A helical minibinder against the C-CAP domain of human CAP2

The starting design is a 71-residue minibinder that lays two helices across the strands and adjoining loops of the C-CAP/cofactor C-like domain of human adenylyl cyclase-associated protein 2.

Target sequence: PSQKHAPVLELEGKKWRVEYQEDRNDLVISETELKQVAYIFKCEKSTIQIKGKVNSIIIDNCKKLGLVFDNVVGIVEVINSQDIQIQVMGRVPTISINKTEGCHIYLSEDALDCEIVSAKSSEMNILIPQDGDYREFPI

Starting binder sequence: MSARQRRFRRLRRRAAAAAKELLPNPGDEEADDTARNLFVMLMQAKGPDAERKLDEIERRIDRLERRLARR

Here is the predicted structure of the unmutated complex.
Amino acid sequence: PSQKHAPVLELEGKKWRVEYQEDRNDLVISETELKQVAYIFKCEKSTIQIKGKVNSIIIDNCKKLGLVFDNVVGIVEVINSQDIQIQVMGRVPTISINKTEGCHIYLSEDALDCEIVSAKSSEMNILIPQDGDYREFPI
Amino acid sequence: MSARQRRFRRLRRRAAAAAKELLPNPGDEEADDTARNLFVMLMQAKGPDAERKLDEIERRIDRLERRLARR
């Protein structure tokens, strides 16, 4: 019996579904709209780029995942995940991290007021641009 | 923090600065892709090939910075 799921990258209504991707570093979501959300589920050893402005991004049950995004109006959530890297290019009001081990969040100069909340998580670091480098803050 | 980790963070900061210079040109898809691809390469610069990957990232950042300085 097969335990594999087919990888998914598609827009379903207002939800971008990125699911079951493995060893992919060429995943790009573009031509986004403000009311759209991105749901990233069960992806491993992959990197995802989201261009433009979206309402929210959810990373759920992912391992060794990199995310690069421009602007988020609402929230970025990381849930039940391991070894996550997030590069913020523009603005995001809130990043919520739950039940996650290993998360590095690189903020932009435009996101210094981002509220970061966490629960049941460990090995989390916020990196803030300062003096031509990043300054690391464990949380 | 190791010397490699310091190099990684400095290269990442340089890439972010260059990407910010490119963002005012949203219709320039090639320039936008170049900046984001640096972050992808940085996220993959680990393991036994990390130094080689960082060398390549640095060369690409050097080229990008020189192009921006000419504008």
């Amino acid at each position: 019996p097969s335990q594999k799921h087919a990888p998914v990258l598609e827009l379903e209504g207002k939800k971008w579904r990125v699911e079951y991707q493995e060893d992919r570093n060429d995943l790009v979501i573009s031509e986004t709209e403000l009311k759209q959300v991105a749901y990233i589920f069960k992806c491993e050893k992959s990197t995802i780029q989201i261009k433009g402005k979206v309402n929210s991004i959810i990373i759920d049950n992912c391992k060794k995942l990199g995310l690069v995004f421009d602007n988020v109006v609402g929230i970025v959530e990381v849930i039940n995940s391991q070894d996550i890297q997030i590069q913020v290019m523009g603005r995001v009001p809130t990043i919520s991290i739950n039940k996650t081990e290993g998360c590095h969040i690189y903020l932009s100069e435009d996101a210094l007021d981002c509220e970061i909340v966490s629960a049941k998580s460990s090995e989390m670091n916020i990196l803030i641009p300062q003096d031509g480098d990043y300054r690391e803050f464990p949380i | 923090m190791s010397a490699r980790q310091r190099r990684f963070r400095r290269l990442r900061r340089r890439a972010a600065a260059a990407a910010k210079e490119l963002l005012p040109n949203p219709g320039d898809e090639e320039a936008d892709d170049t900046a984001r691809n640096l972050f992808v390469m940085l996220m993959q610069a680990k393991g036994p090939d990390a130094e080689r990957k960082l060398d390549e990232i640095e060369r690409r950042i050097d080229r990008l910075e020189r192009r921006l300085a000419r504008r």

On binder helix 1, Arg9, Arg10, Arg13 and Lys20 pair with an acidic patch made of target Glu109, Asp110, Asp133 and Glu136. Binder Arg12 lies against target Tyr106 and Tyr134 and hydrogen bonds to Gln85 and Gln87. On helix 2, Phe39, Val40 and Met43 cover the strands around target Thr47, Val68 and Met89, while binder Asp33 and Arg36 form salt bridges with target Lys51 and Asp70.

All structures here are computed, and every verdict on binding is a prediction from scoring a modeled interface. Each variant is made from and compared with the parent sequence, meaning the best design up to that point.

With V40T/K46Q, predicted binding is improved. Thr40 keeps the valine's contact with target Thr47 and turns its packing against Gln49 into a hydrogen bond. Binder position 46, in a loop, only grazes the target before and after. Neither mutation can be credited separately, and both enter the parent sequence.

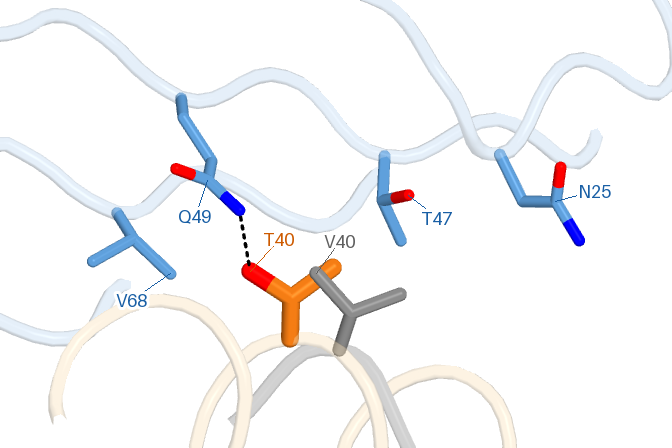
V40T beside target Asn25, Thr47, Gln49 and Val68, with the old side chain gray, the new one orange and target residues blue. Each close-up shows one of several predicted models, with close polar atoms joined by dashes; the text counts only contacts that most of the models share.

R36L/M43Y is far inferior by the score, and the model cannot place the binder reliably. Leucine gives up the salt bridge from Arg36 to target Asp70, while tyrosine puts a rigid, polar ring where Met43 fits over target Gly66, Val68 and Gln85. Either could be responsible.

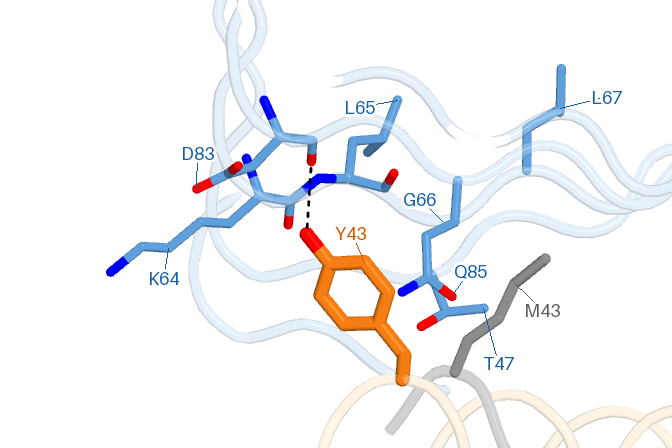
M43Y with target Thr47, Gly66, Leu67, Gln85 and their neighbors.

R12A/Q44A is predicted to be very harmful, leaving no dependable binding geometry. Alanine is too short to reproduce either Arg12's contacts with target Gln87, Tyr106 and Tyr134 or Gln44's hydrogen bonds to target Asn25 and Thr47. Both helices probably lose support at once.

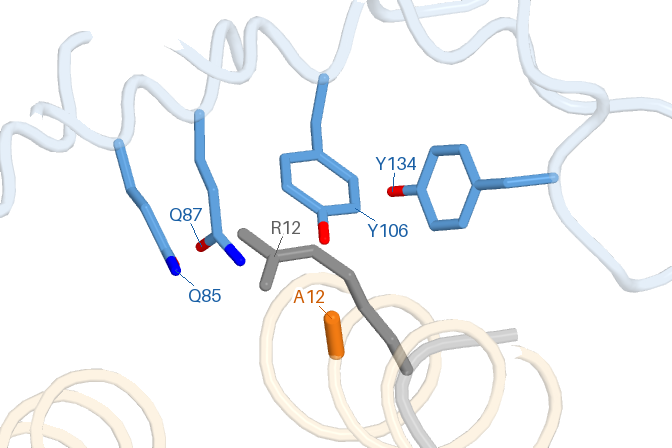
R12A with target Gln85, Gln87, Tyr106 and Tyr134.

For R9W/A16W, predicted binding is greatly reduced, and the binder's placement is again uncertain. In the parent sequence, Arg9 rests on target Leu127 and pairs with Glu136, while binder Ala16 just brushes target Tyr134. The mutations remove a complementary charge, and two indoles may crowd this face of helix 1.

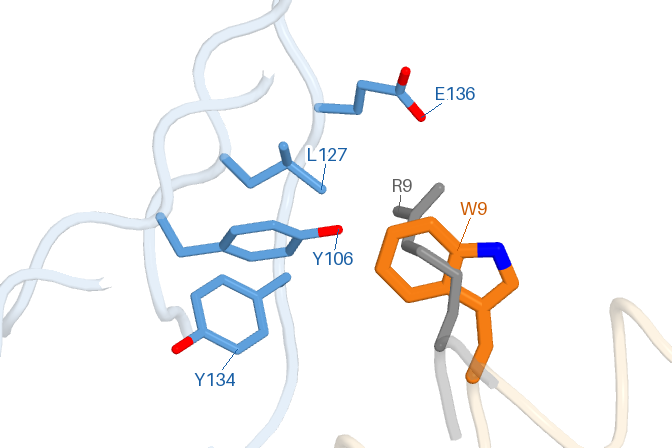
R9W with target Tyr106, Leu127, Tyr134 and Glu136.

K20R/T40V leaves predicted binding essentially unchanged. Arg20 keeps the salt bridge to target Glu109 and adds Asp110, while Val40 trades the hydrogen bond to target Gln49 for packing. The effects may cancel, or the threonine hydroxyl may simply matter little. Neither mutation is kept.

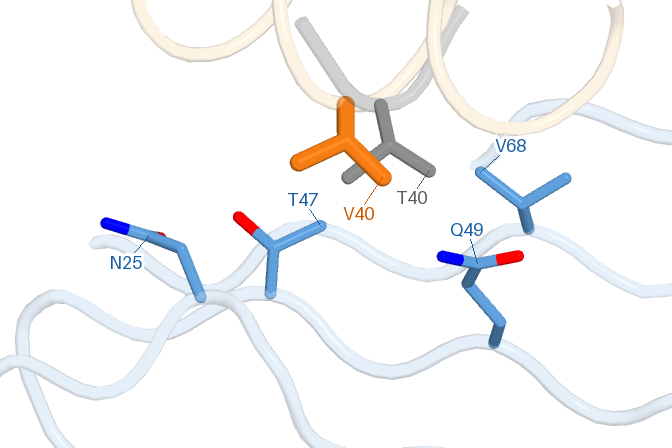
T40V with target Asn25, Thr47, Gln49 and Val68.

P24E is far superior by the score and joins the parent sequence. Its own contacts do not explain this: Pro24 has no steady partner, and Glu24 sits near the like charge of target Asp110. Proline lacks a backbone amide hydrogen, so replacing it may let the end of helix 1 settle. Consistent with that, binder Ala19 now reaches target Met89 and binder Leu23 reaches target Asp70, although Lys20 loses its salt bridge to target Glu109.

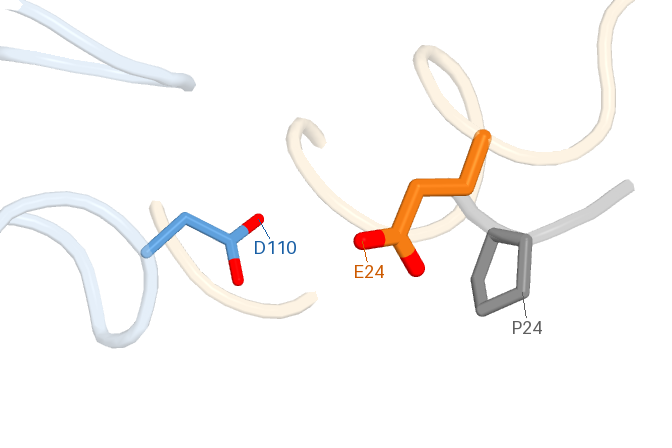
P24E with target Asp110.

M1K/Q44N is predicted to be harmless but brings no gain, so the parent sequence stands. Lys1 only skims target Tyr134, where methionine has no steady contact. Asn44 hydrogen bonds to target Asn25, against which the glutamine packs, so a shorter amide seems to serve about equally well.

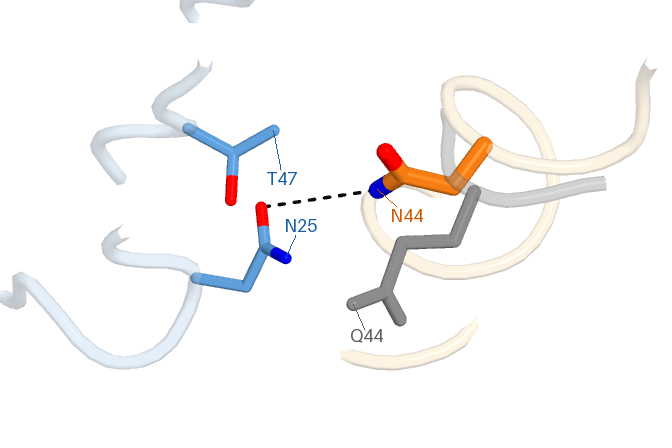
Q44N with target Asn25 and Thr47.

With A16W alone, predicted binding is reduced. The indole reaches target Met89, Ser108 and Pro129, well beyond the alanine's light touch. However, binder Arg12 loses its hydrogen bond to target Gln85, Arg13 its salt bridge to target Glu109, and Ala19 its contact with target Met89. The ring appears to gain surface at its neighbors' expense.

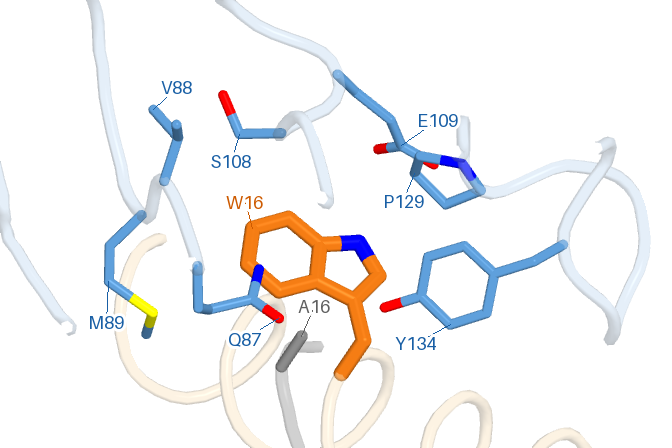
A16W with target residues including Met89, Ser108, Pro129 and Tyr134.

T40L/Q44L is inferior by the score. Leu40 lies against target Gln49 and Val68 instead of Asn25 and Thr47, and Leu44 hardly reaches target Asn25. The binder shifts, with Arg12 leaving target Gln85 and Gln87 for Asp133 and Glu136. The pair of leucines seems poorly matched to this polar edge.

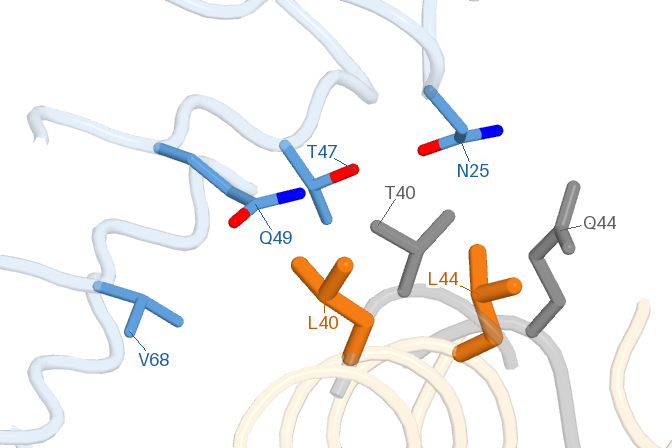
T40L/Q44L with target Asn25, Thr47, Gln49 and Val68.

The charge reversal R12E is predicted to be harmful. Glu12 hydrogen bonds to target Gln85 and Tyr106 but lacks the arginine's contacts with Gln87 and Tyr134. The binder moves, and Arg13 loses target Glu109, Pro129 and Gly132. A shorter, negative side chain probably cannot hold helix 1 in register beside an acidic surface.

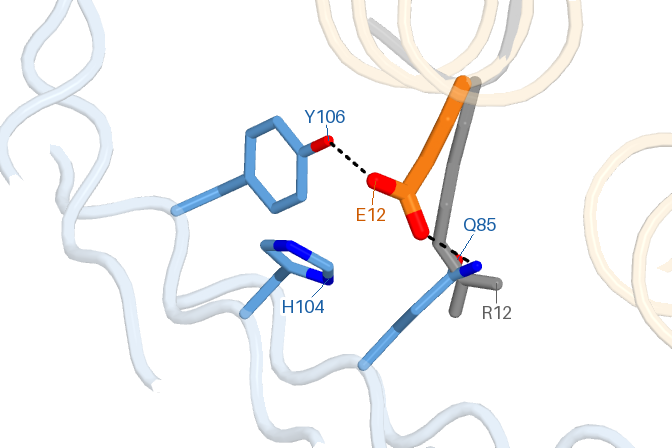
R12E with target Gln85, His104 and Tyr106, the old binder superimposed on the new pose.

R12N/A16T sharply reduces predicted binding. Asn12 still touches target Tyr106 and Tyr134, and both new side chains hydrogen bond to the latter. The arginine's bonds to target Gln85 and Gln87 are gone, though, and binder Ala19 and Leu23 come away from target Met89. The new bonds apparently cannot make up for those losses.

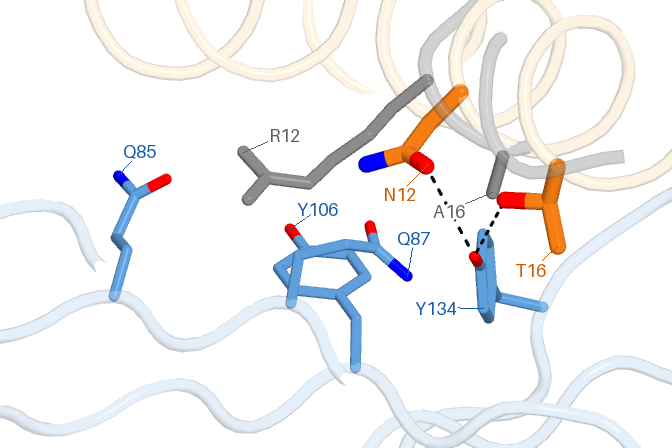
R12N/A16T with target Gln85, Gln87, Tyr106 and Tyr134.

F8E/A16Q is predicted to be helpful, and both mutations are carried forward. Unlike alanine, Gln16 can hydrogen bond to the backbone of target Val88 and Leu107, as well as to Tyr134. Glu8 makes no steady contact, replacing a phenylalanine that only grazes target Gln85 and Tyr106. The slender, flexible amide is a plausible source of the gain, but no variant isolates it.

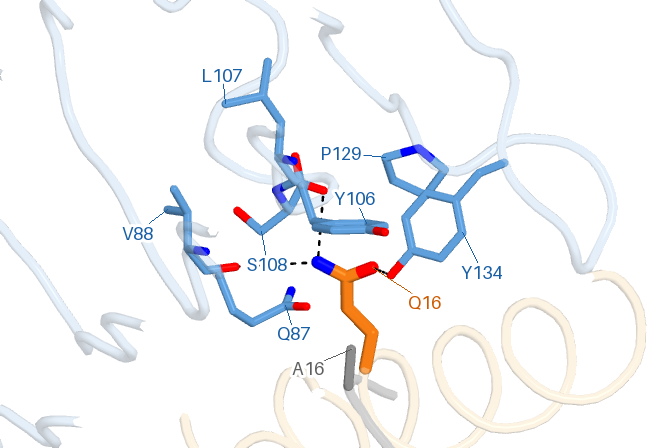
A16Q with target residues including Val88, Leu107, Ser108 and Tyr134.

D32L/N37Q is superior by the score and becomes the parent sequence. Leu32 lightly touches target Asp70 and Met89, where aspartate has no steady contact, and Gln37 preserves the asparagine's hydrogen bond to target Gln49. Binder Ala19 and Leu23 regain contacts with target Met89 and Asp70 that lapse in the preceding variant. Removing a negative charge near Asp70 may help, as may the greater helix propensity of both new residues.

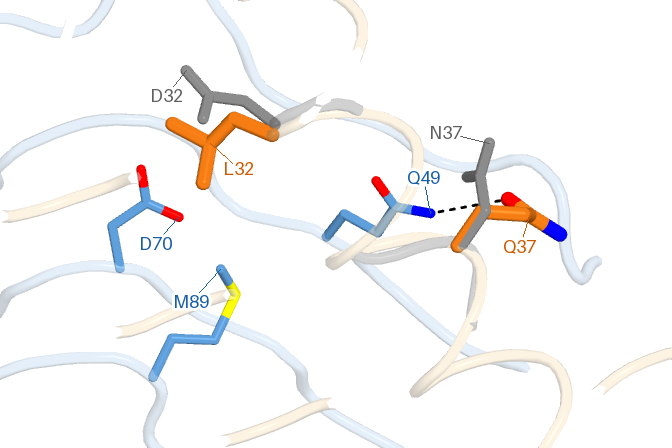
D32L/N37Q with target Gln49, Asp70 and Met89.

In R12H/L23N, predicted binding is reduced. His12 retains the arginine's partners, target Gln87, Tyr106 and Tyr134, but is likely to be mostly uncharged. Asn23 exchanges the leucine's packing against target Asp70 and Met89 for a hydrogen bond to the Met89 backbone. The cost could lie in lost charge, lost nonpolar contact or both.

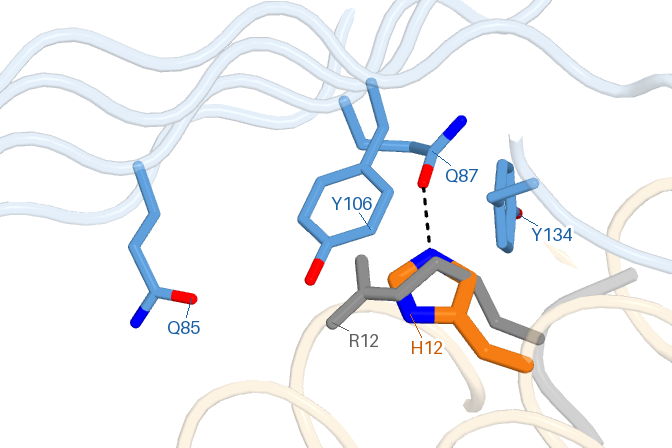
R12H with target Gln85, Gln87, Tyr106 and Tyr134.

T40V/M43F is about level with the parent sequence by the score and is not adopted. Val40 again packs against target Gln49 in place of a hydrogen bond. Phe43 covers much of the methionine's site, adding target Thr47 and Leu67 while losing Val68. This patch appears to accept a ring, so aromatic bulk alone is an unlikely explanation for R36L/M43Y.

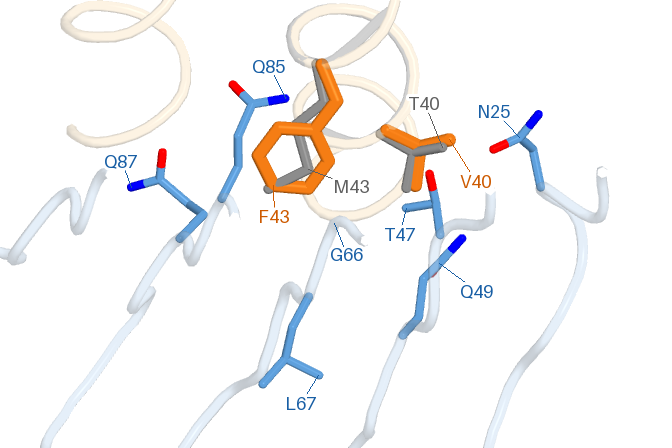
T40V/M43F with target residues including Thr47, Gln49, Gly66, Leu67 and Gln85.

R12E/F39M is predicted to be strongly harmful. Glu12 once more bonds to target Gln85 and Tyr106 while abandoning Gln87 and Tyr134. Met39 keeps the phenylalanine's contacts with target Val68 and Gln87 but misses Met89. The drop exceeds that for R12E alone, suggesting that the ring matters, although the two variants have different parent sequences.

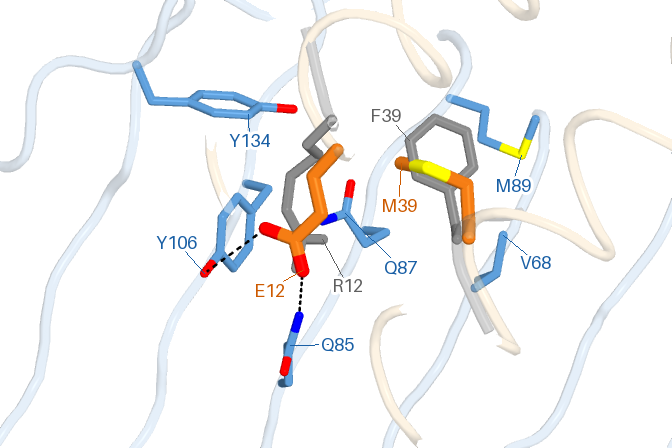
R12E/F39M with target Val68, Gln85, Gln87, Met89, Tyr106 and Tyr134.

R12F is inferior by the score. The phenyl ring still lies against target Tyr106 and Tyr134 but cannot hydrogen bond to Gln87, and binder Gln37 also loses its bond to target Gln49. Covering the tyrosines seems to be only part of what the arginine contributes.

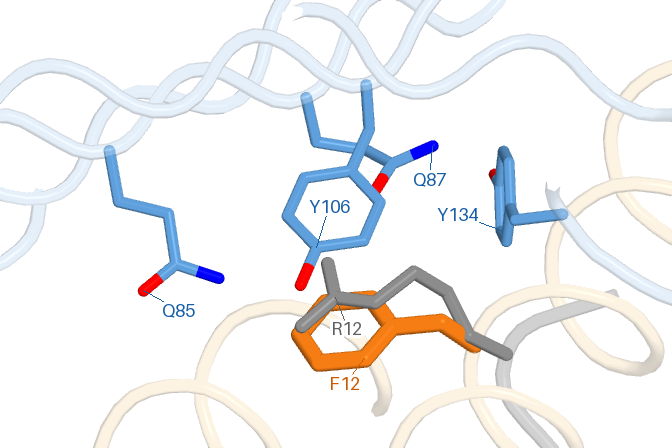
R12F with target Gln85, Gln87, Tyr106 and Tyr134.

With D33E, predicted binding is about unchanged, and the parent sequence keeps Asp33. Either acid forms the salt bridge to target Lys51, whose flexible side chain can presumably accommodate the extra methylene.

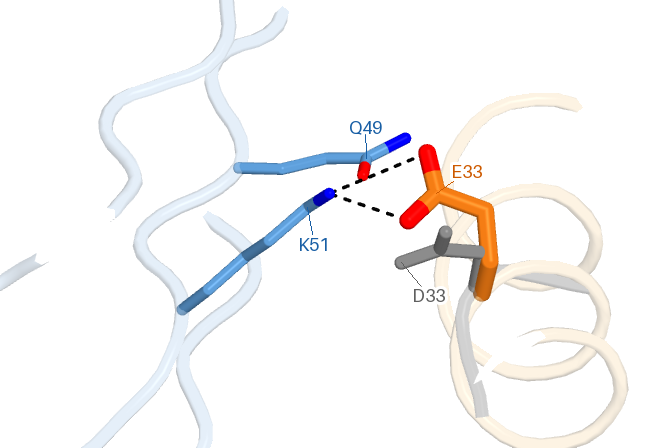
D33E with target Gln49 and Lys51.

The best design overall is the D32L/N37Q variant, which carries F8E/A16Q/P24E/D32L/N37Q/V40T/K46Q relative to the start. Its predicted binding is greatly improved over the starting design, and its interface is modeled with confidence.

Final binder sequence: MSARQRRERRLRRRAQAAAKELLENPGDEEALDTARQLFTMLMQAQGPDAERKLDEIERRIDRLERRLARR

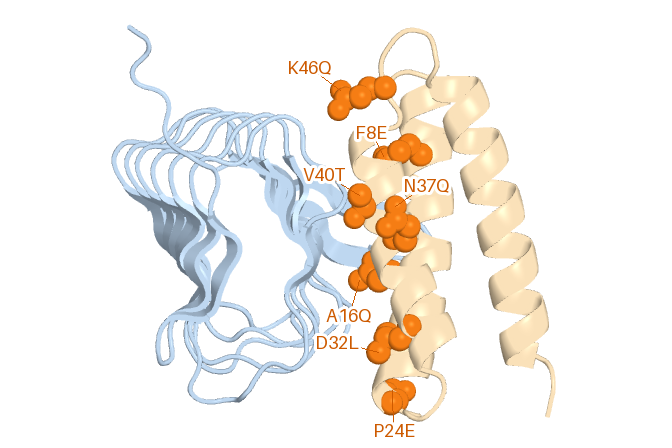
The whole final complex, with the target pale blue, the binder pale orange and side chains that differ from the start as orange spheres.

On helix 1, the predictions favor a positive face, with Arg9, Arg13 and Lys20 meeting target Glu136, Glu109 and Asp110. Binder position 12 shows the clearest preference: arginine both covers target Tyr106 and Tyr134 and hydrogen bonds to Gln87, and every variant replacing it ranks lower. Glutamine fits binder position 16, though in the final model it rests against target Ser108 without its earlier hydrogen bonds. Further along, Ala19 and Leu23 supply nonpolar contact with target Met89, and glutamate is strongly favored over proline at position 24, probably for the sake of the helix.

On helix 2, the predictions favor a hydrophobic center, with Phe39 and either methionine or phenylalanine at 43 over the target strands. Around it belong an acid at 33 for target Lys51, Arg36 for target Asp70, amides at 37 and 44 for target Gln49 and Asn25, and a small threonine or valine at 40, with Leu32 at the margin. They disfavor an acid or a plain aromatic ring at 12 and tryptophan at 16. On evidence from paired mutations only, they also argue against replacing Arg9 or Arg36 with hydrophobic residues, or lining the polar edge at 40 and 44 with leucines.